# Side-chain swaps in a minibinder against an Acinetobacter restriction endonuclease

A protein surface that mixes oily side chains, charges and exposed backbone poses a chemical problem: a binder must cover the nonpolar parts while offering new partners to the polar groups it cuts off from water. The target here, a restriction endonuclease from Acinetobacter or possibly one domain of it, presented such a surface to a 65-residue helical minibinder. All structures and binding effects below, however plausible, were computed rather than measured.

Target sequence: MNEVYECTDLEDRITLLKNIDNVDTDNYLVDEQKDYHEYESIVSNMFEILGWDTLITPKSGDQGADIIIEKYNMKFVVQCKLYSQPVGNKAVQEVIAAKGFYEAFGAIVVTNNDYTKSARQLAESHSVILLHDSQIFEWNNIFDES

Starting binder: MSKEELKKILKELDEIREILSKLISKAMWERGKNPEAIKPILKELIKTAKAVNKAYDEVKKALAQ

This is the structural model for those sequences.
């Protein structure tokens, strides 16, 4: 029996969103490797709750995407970066390659942190969407309202 | 229509998809600066992308038969 918490109900989602908005390194000690695996699942669940078909990519065939999402015949490759330092060019380069490999409509990086100036410049020139994880719901609403 | 013509249409639709992806990404970048002006533009771009993707899928289906 899987007793992995199905506490992905409204209370858990509200708590998660508040914690993401309120993350402070002084008040928060987290095992970075454990949290990275949970982070991919959390981000994937956010998209799934919003109605996207989601697939976490296999580790043994990593082509630069952690998650593939699809809605309205628009496939996006997603790279997740949990806080350890500002997200740089490497994440953007990886998701560009993943977009080509998966023949996706677009590419997204999601992080709990900021992006370097060079990452933003590279993303803009290659049409990569940069999101903070708190922006996922707003980003989705743009698609649903169109 | 011949397979050659369908392949050409598919390639041209793919170029349109790339342009729309760039425009949508650019509008997403700009929305923080001027959300009132950008939001309706972004909505129309996404609506257009949905329509082009349907056409793309139909051409792919025709090629696969």
């Amino acid at each position: 029996m899987n007793e992995v918490y199905e506490c992905t109900d409204l209370e858990d989602r509200i708590t998660l969103l508040k914690n993401i908005d309120n993350v402070d390194t002084d008040n928060y000690l987290v095992d970075e490797q454990k949290d990275y695996h949970e982070y991919e699942s959390i981000v994937s669940n956010m998209f799934e709750i919003l109605g996207w078909d989601t697939l976490i990519t296999p580790k043994s065939g990593d082509q630069g995407a952690d998650i593939i999402i699809e809605k309205y015949n628009m496939k996006f490759v997603v790279q997740c970066k949990l806080y350890s330092q500002p997200v740089g060019n490497k994440a953007v380069q990886e998701v560009i390659a993943a977009k080509g490999f998966y023949e996706a409509f677009g590419a997204i990086v999601v992080t709990n942190n900021d992006y370097t100036k060079s990452a933003r410049q590279l993303a803009e020139s290659h049409s990569v969407i940069l999101l903070h994880d708190s922006q996922i719901f707003e980003w989705n609403n743009i698609f649903d309202e169109s | 229509m011949s397979k050659e013509e369908l392949k050409k249409i598919l390639k041209e639709l793919d170029e349109i998809r790339e342009i729309l992806s760039k425009l949508i990404s650019k509008a997403m970048w700009e929305r923080g600066k001027n959300p009132e002006a950008i939001k309706p533009i972004l909505k129309e771009l996404i609506k257009t992308a949905k329509a082009v993707n349907k056409a793309y899928d139909e051409v792919k289906k025709a090629l696969a038969q």

In the starting model, the binder's first helix lay against target residues including Lys99, Phe105, Ser127 and Trp139. Its second helix met the target's Tyr72–Asn73 loop and C-terminal end. This design served as the first lead.

## Ser21Trp

The Ser21Trp variant was predicted to bind far more avidly than the starting design. On helix 1, serine had rested against target Phe105 and hydrogen-bonded to its backbone. Tryptophan spread across target Phe76, Phe105, Gly106 and Ile129 and bonded to the backbone of Ser127, although binder Ile24 lost contact with Phe105.

The indole probably suited this spot because it could cover a broad nonpolar patch while still donating a hydrogen bond. This variant became the current lead.

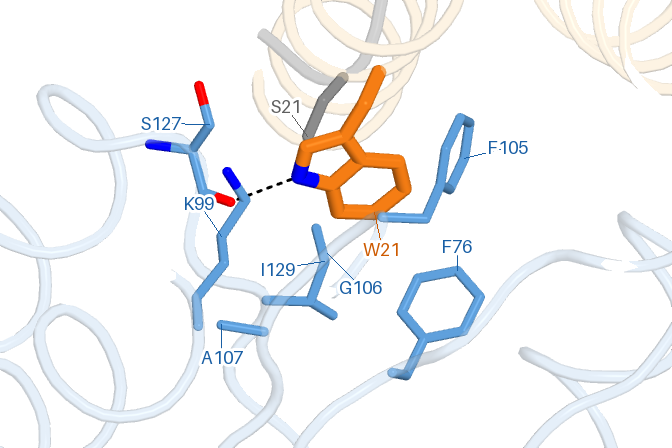
Ser21Trp, with the old side chain in gray, the new one in orange and target residues including Phe76, Phe105, Ser127 and Ile129 in blue. In every panel, a dashed line is a polar contact in that particular model; the discussion ignores those that don't recur across predictions.

## Ser25Asp

With Ser25Asp, the binder was expected to hold the target much less strongly. Ser25, a turn along from Trp21, had sat against target Ser127, whereas the aspartate variant could not be placed reliably. A larger, charged group may have been hard to accommodate so close to the target. The swap was dropped.

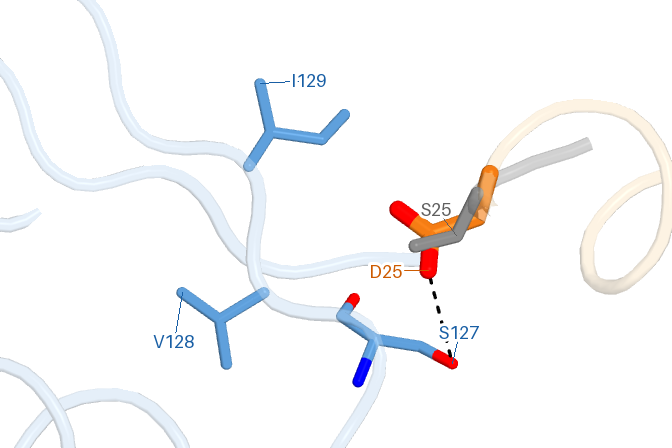
Ser25Asp beside target Ser127, Val128 and Ile129.

## Met28Gln

The computed effect of Met28Gln was that binding became neither stronger nor weaker. In the current lead, this helix 1 methionine touched target Ile129, Trp139, Ile142 and Phe143, and the more polar glutamine kept only Ile129 and Trp139.

Elsewhere, binder Ile24 regained target Phe105, while binder Arg31 and Lys43 formed salt bridges with target Glu138 and Glu145, respectively. These gains may have offset the lost packing. Met28 was retained.

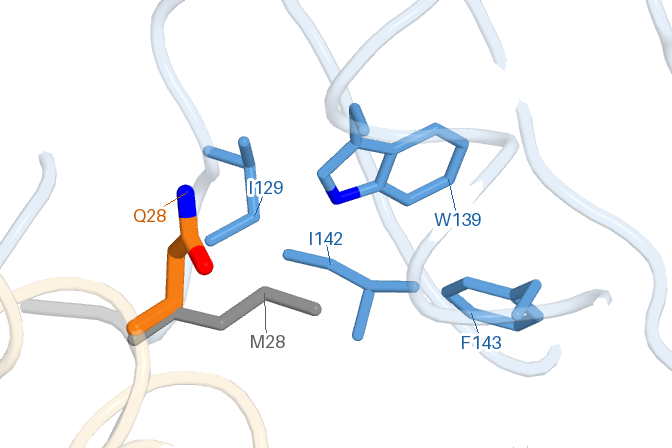
Met28Gln among target Ile129, Trp139, Ile142 and Phe143.

## Lys33His

For Lys33His, the predicted effect on binding was essentially null. Neither residue made lasting contact with the target from this helix 1 position, which probably explained the indifference. Binder Arg31 picked up a contact with target Ile142, but the current lead stayed unchanged.

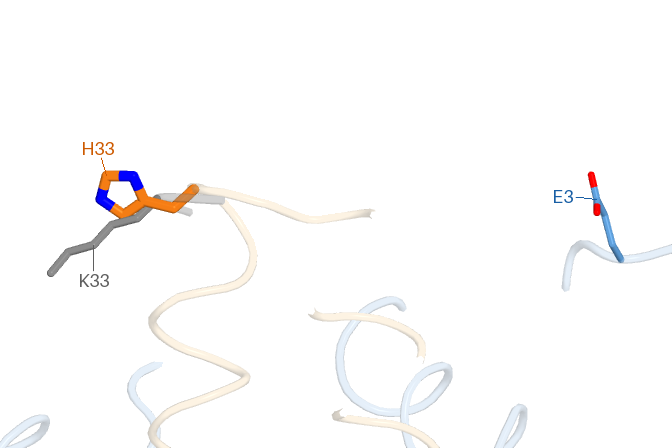
Lys33His shown with target Glu3.

## Ala49Val

The Ala49Val variant was predicted to bind about as well as the current lead. On helix 2, alanine had only grazed target Met74 and Phe105. Valine settled against Phe105, but packing was lost between binder Arg17 and that ring, and between binder Asp57 and target Asn73. The extra bulk seemed merely to trade contacts, and alanine stayed.

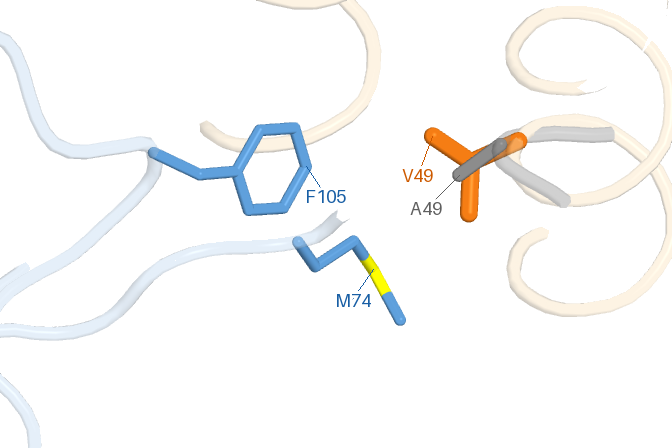
Ala49Val next to target Met74 and Phe105.

## Ser25Lys and Asp57Asn

Carrying both Ser25Lys and Asp57Asn, the binder was expected to bind much less strongly. Ser25 had touched target Ser127, and Asp57 on helix 2 had packed against and hydrogen-bonded to target Asn73. No trustworthy arrangement emerged for the new complex.

Given the aspartate result, crowding at position 25 was a reasonable suspicion, but this pair could not separate the two swaps. Neither was carried forward from this variant.

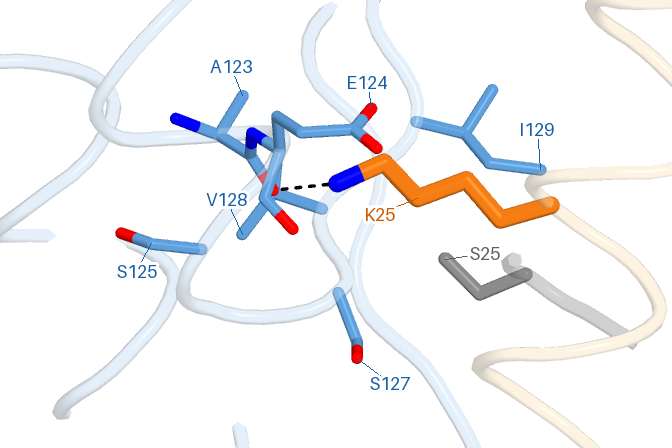
Ser25Lys near target Ala123, Glu124, Ser127 and Ile129.

## Lys43Leu

The modelled effect of Lys43Leu was stronger binding. Lysine at this helix 2 position had leaned on target Ser146 alone, whereas leucine also reached Ile142 and Glu145. Binder Lys39 gained a salt bridge to target Glu145, and binder Ile24 and Ala49 both closed onto target Phe105.

A branched, nonpolar side chain plausibly fitted the end of the target's last helix better than a flexible, charged one. This variant became the current lead.

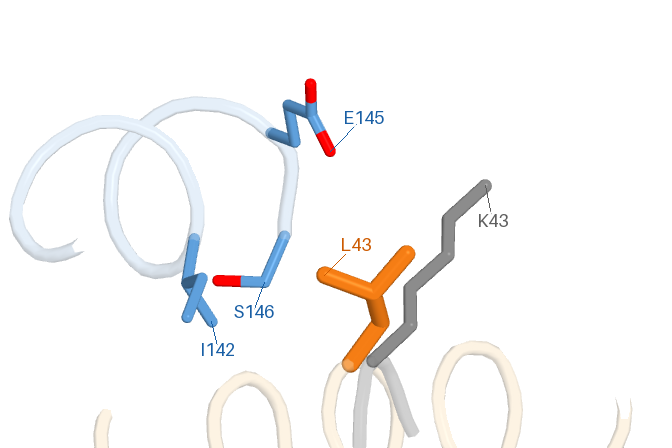
Lys43Leu beside target Ile142, Glu145 and Ser146.

## Glu18Gln and Lys50Gly

Together, Glu18Gln and Lys50Gly had a strongly unfavorable effect on predicted binding. On helix 1, the salt bridge from Glu18 to target Lys99 became a hydrogen bond. On helix 2, Lys50 had lain against target Tyr72 and bonded to Ser146 and to the backbone of Phe143 and Ser146; glycine only brushed Tyr72 and Asn73.

Binder Leu43 also lost target Ile142 and binder Ile46 lost target Ser146, although binder Met28 gained Ile142. Lost charge pairing, lost hydrogen bonds and glycine's poor helix propensity could all have contributed. Both swaps were discarded.

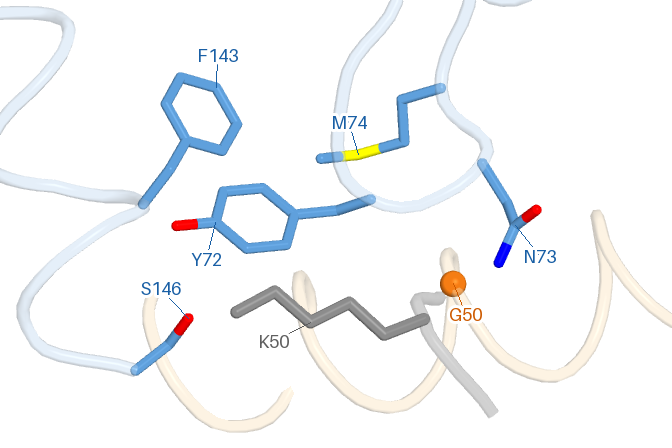
Lys50Gly with target Tyr72, Asn73, Met74, Phe143 and Ser146.

## Lys22Arg

The Lys22Arg variant was computed to bind about as avidly as the current lead. Both side chains scarcely reached target Ser127 from helix 1, so exchanging one long, positive residue for another apparently changed little. Lysine was kept.

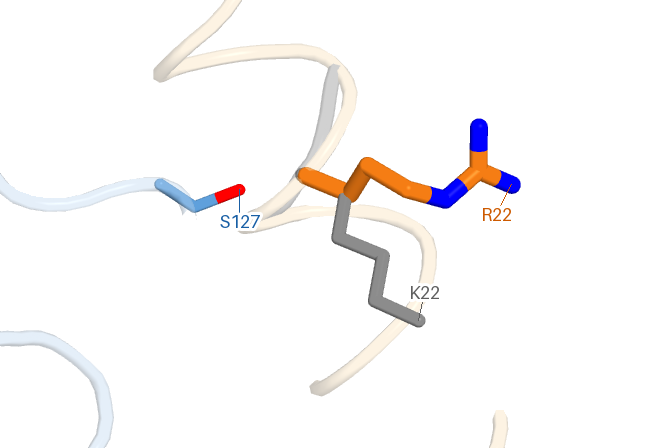
Lys22Arg near target Ser127.

## Ser25Thr and Ala49Gly

With Ser25Thr and Ala49Gly, the binder was predicted to hold the target far more weakly. Threonine kept serine's contact with target Ser127, added a hydrogen bond to it and reached Ile129. Glycine gave up alanine's packing against target Phe105 and only skimmed Met74.

Glycine may have loosened helix 2, or the branched threonine may have fitted awkwardly despite its added contacts. The cause remained unresolved, and the pair was dropped.

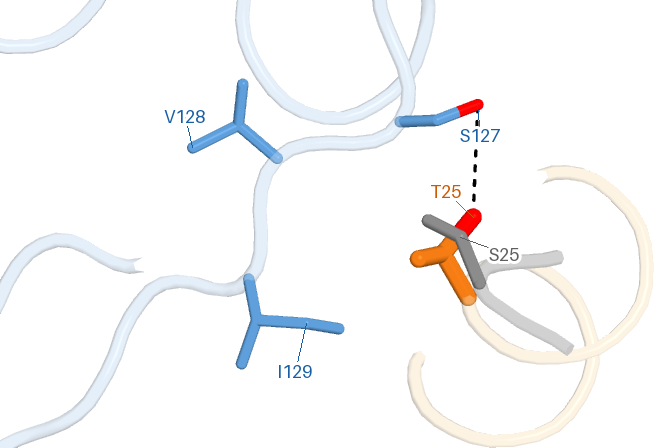
Ser25Thr beside target Ser127, Val128 and Ile129.

## Lys47Met and Ala49Ile

The expected effect of Lys47Met with Ala49Ile was much weaker binding. On helix 2, Lys47 had hardly met target Ser146, while Ala49 had rested on target Phe105. The variant gave no dependable binding geometry. Valine had been tolerated at position 49 in an earlier lead, so isoleucine may have exceeded the available room, though the methionine could not be cleared. Neither swap was kept.

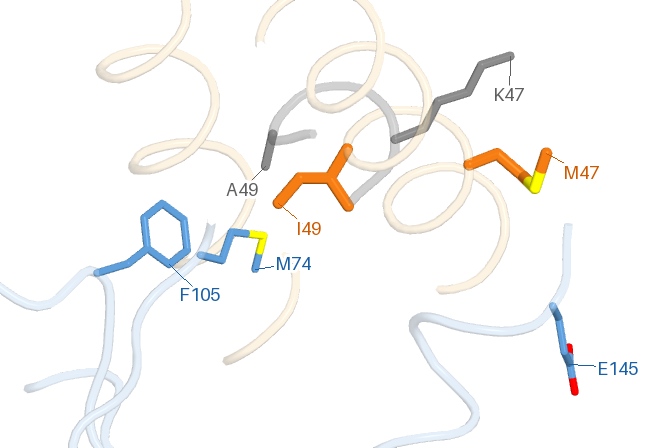
Ala49Ile and Lys47Met with target Met74, Phe105 and Glu145.

## Trp29Arg

Trp29Arg came out as roughly neutral for predicted binding. The helix 1 tryptophan had covered target Arg120, Ala123, Glu124 and Leu130 and hydrogen-bonded to the backbone of Val128. Arginine touched only Glu124. Meanwhile, binder Asn53 gained contact with target Met74 and lost its bond to the backbone of target Asn73.

The contacts did not explain why so much packing could be lost so cheaply. Trp29 stayed in the current lead.

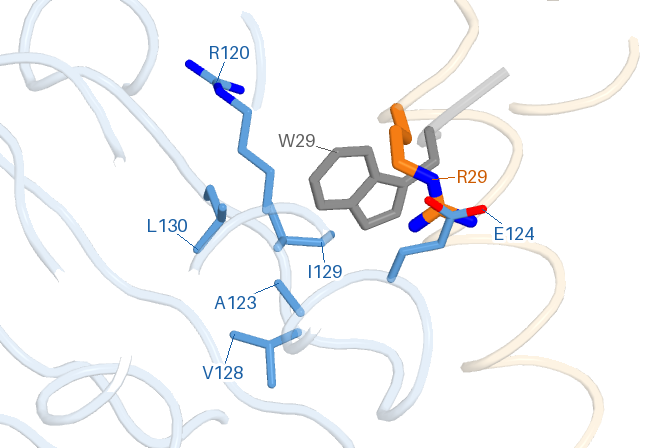
Trp29Arg among target Arg120, Ala123, Glu124, Val128 and Leu130.

## Ile24Thr and Asn53Arg

The variant combining Ile24Thr and Asn53Arg was predicted to bind far less avidly than the current lead. Ile24 on helix 1 had touched target Phe105, and Asn53 on helix 2 had sat against target Asn73, bonding to its backbone. The new complex was too uncertain to assign contacts. Threonine may have thinned the nonpolar cover over Phe105, or arginine may have crowded the Asn73 loop. Both were set aside.

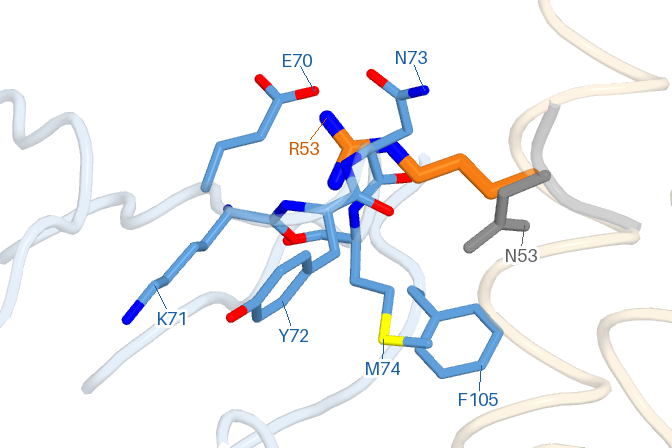
Asn53Arg, with the variant laid onto the earlier design's pose, near target Tyr72, Asn73, Met74 and Phe105.

## Arg17Trp and Trp21Phe

Once given Arg17Trp and Trp21Phe, the binder was expected to bind much less strongly. Both original helix 1 residues had contacted target Phe105, and no convincing placement was found for the variant.

Phenylalanine is smaller than tryptophan and lacks the ring NH available to bond with the backbone of target Ser127. That could have mattered, as could the bulky new ring at position 17. The current lead kept Arg17 and Trp21.

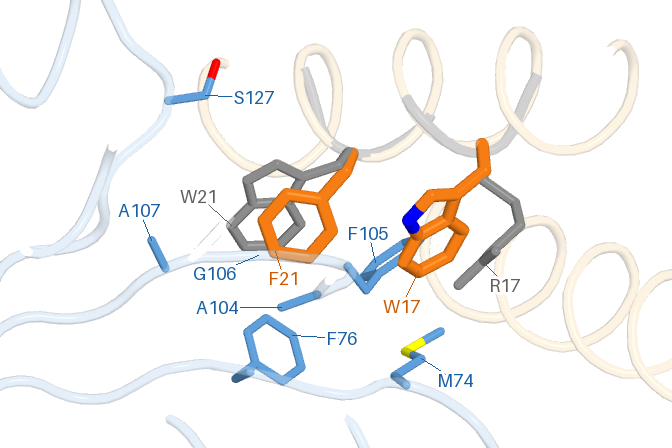
Trp21Phe and Arg17Trp, superimposed on the earlier design's pose, with target Met74, Phe76, Phe105 and Ser127.

## Asn53Leu and Asp57Asn

The computed effect of Asn53Leu with Asp57Asn was stronger binding. Leucine gave up the bond to the backbone of target Asn73 but packed against Asn73, Met74 and Phe105. Asn57 preserved aspartate's hydrogen bond and packing with Asn73, while binder Ala49 lost target Phe105.

Wider nonpolar contact was a plausible explanation, though removing the charge at position 57 might also have helped. The result further suggested that Ser25Lys had been the trouble in the earlier pairing with Asp57Asn. Both swaps entered the current lead.

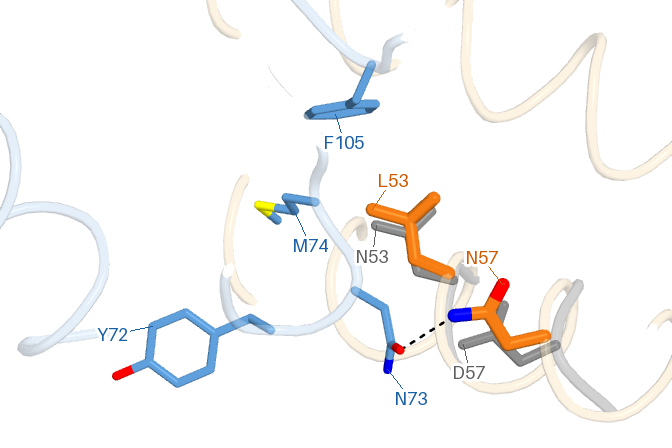
Asn53Leu and Asp57Asn beside target Tyr72, Asn73, Met74 and Phe105.

## Asp14Thr and Tyr56Trp

For Asp14Thr with Tyr56Trp, the predicted effect on binding was favorable. Position 14 on helix 1 made no persistent target contact before or after. On helix 2, Tyr56 had made none either, and tryptophan only grazed target Glu103.

Elsewhere, binder Lys60 formed a salt bridge with Glu103, and binder Ala49 returned to target Phe105. The benefit may therefore have been indirect, and neither swap could be credited alone. Both were carried forward.

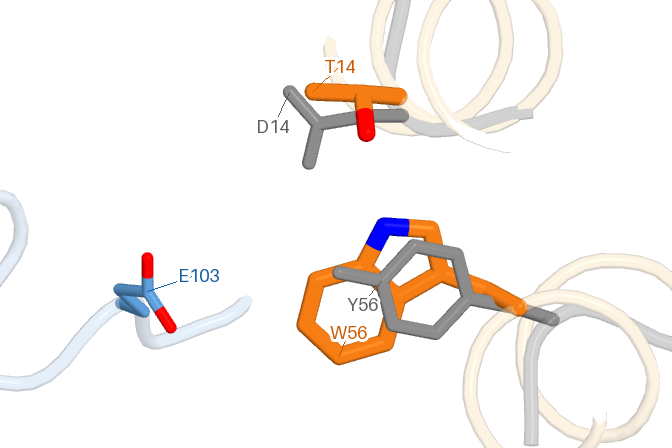
Tyr56Trp and Asp14Thr shown with target Glu103.

## The resulting design and what the target favored

The best design combined Asp14Thr, Ser21Trp, Lys43Leu, Asn53Leu, Tyr56Trp and Asp57Asn. It was predicted to bind far better than the start, with a confidently modelled interface.

Final binder: MSKEELKKILKELTEIREILWKLISKAMWERGKNPEAIKPILLELIKTAKAVLKAWNEVKKALAQ

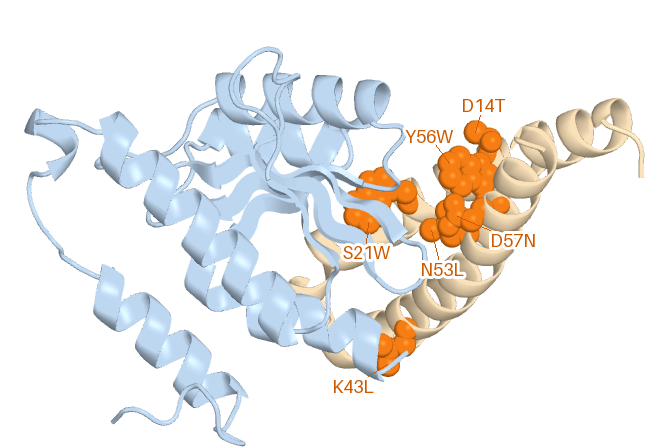
The whole final complex, with the target in pale blue, the binder in pale orange and side chains that differ from the start as orange spheres.

The predictions favored nonpolar cover around target Phe105, above all from a tryptophan at binder position 21 that also hydrogen-bonded to target backbone. Binder Arg17, Ile24, a small Ala49 and Leu53 surrounded the same ring. A second patch, around target Trp139, Ile142 and Phe143, took binder Met28, Leu42, Leu43 and Ile46, with leucine preferred over lysine at 43.

Polar partners completed the modelled interface. Binder Glu18, Lys39 and Lys60 paired with target Lys99, Glu145 and Glu103, respectively. Binder Lys50 bonded to the target's C-terminal backbone, and binder Asn57 to target Asn73. Binder positions 22, 28, 29 and 33 tolerated the swaps tried without gaining from them.

The predictions favored keeping serine at binder position 25 and clearly disfavored aspartate there. Less certainly, because the swaps came in pairs, they argued against other larger residues at 25, glycine at 49 or 50, isoleucine at 49, arginine at 53 and a smaller ring at 21.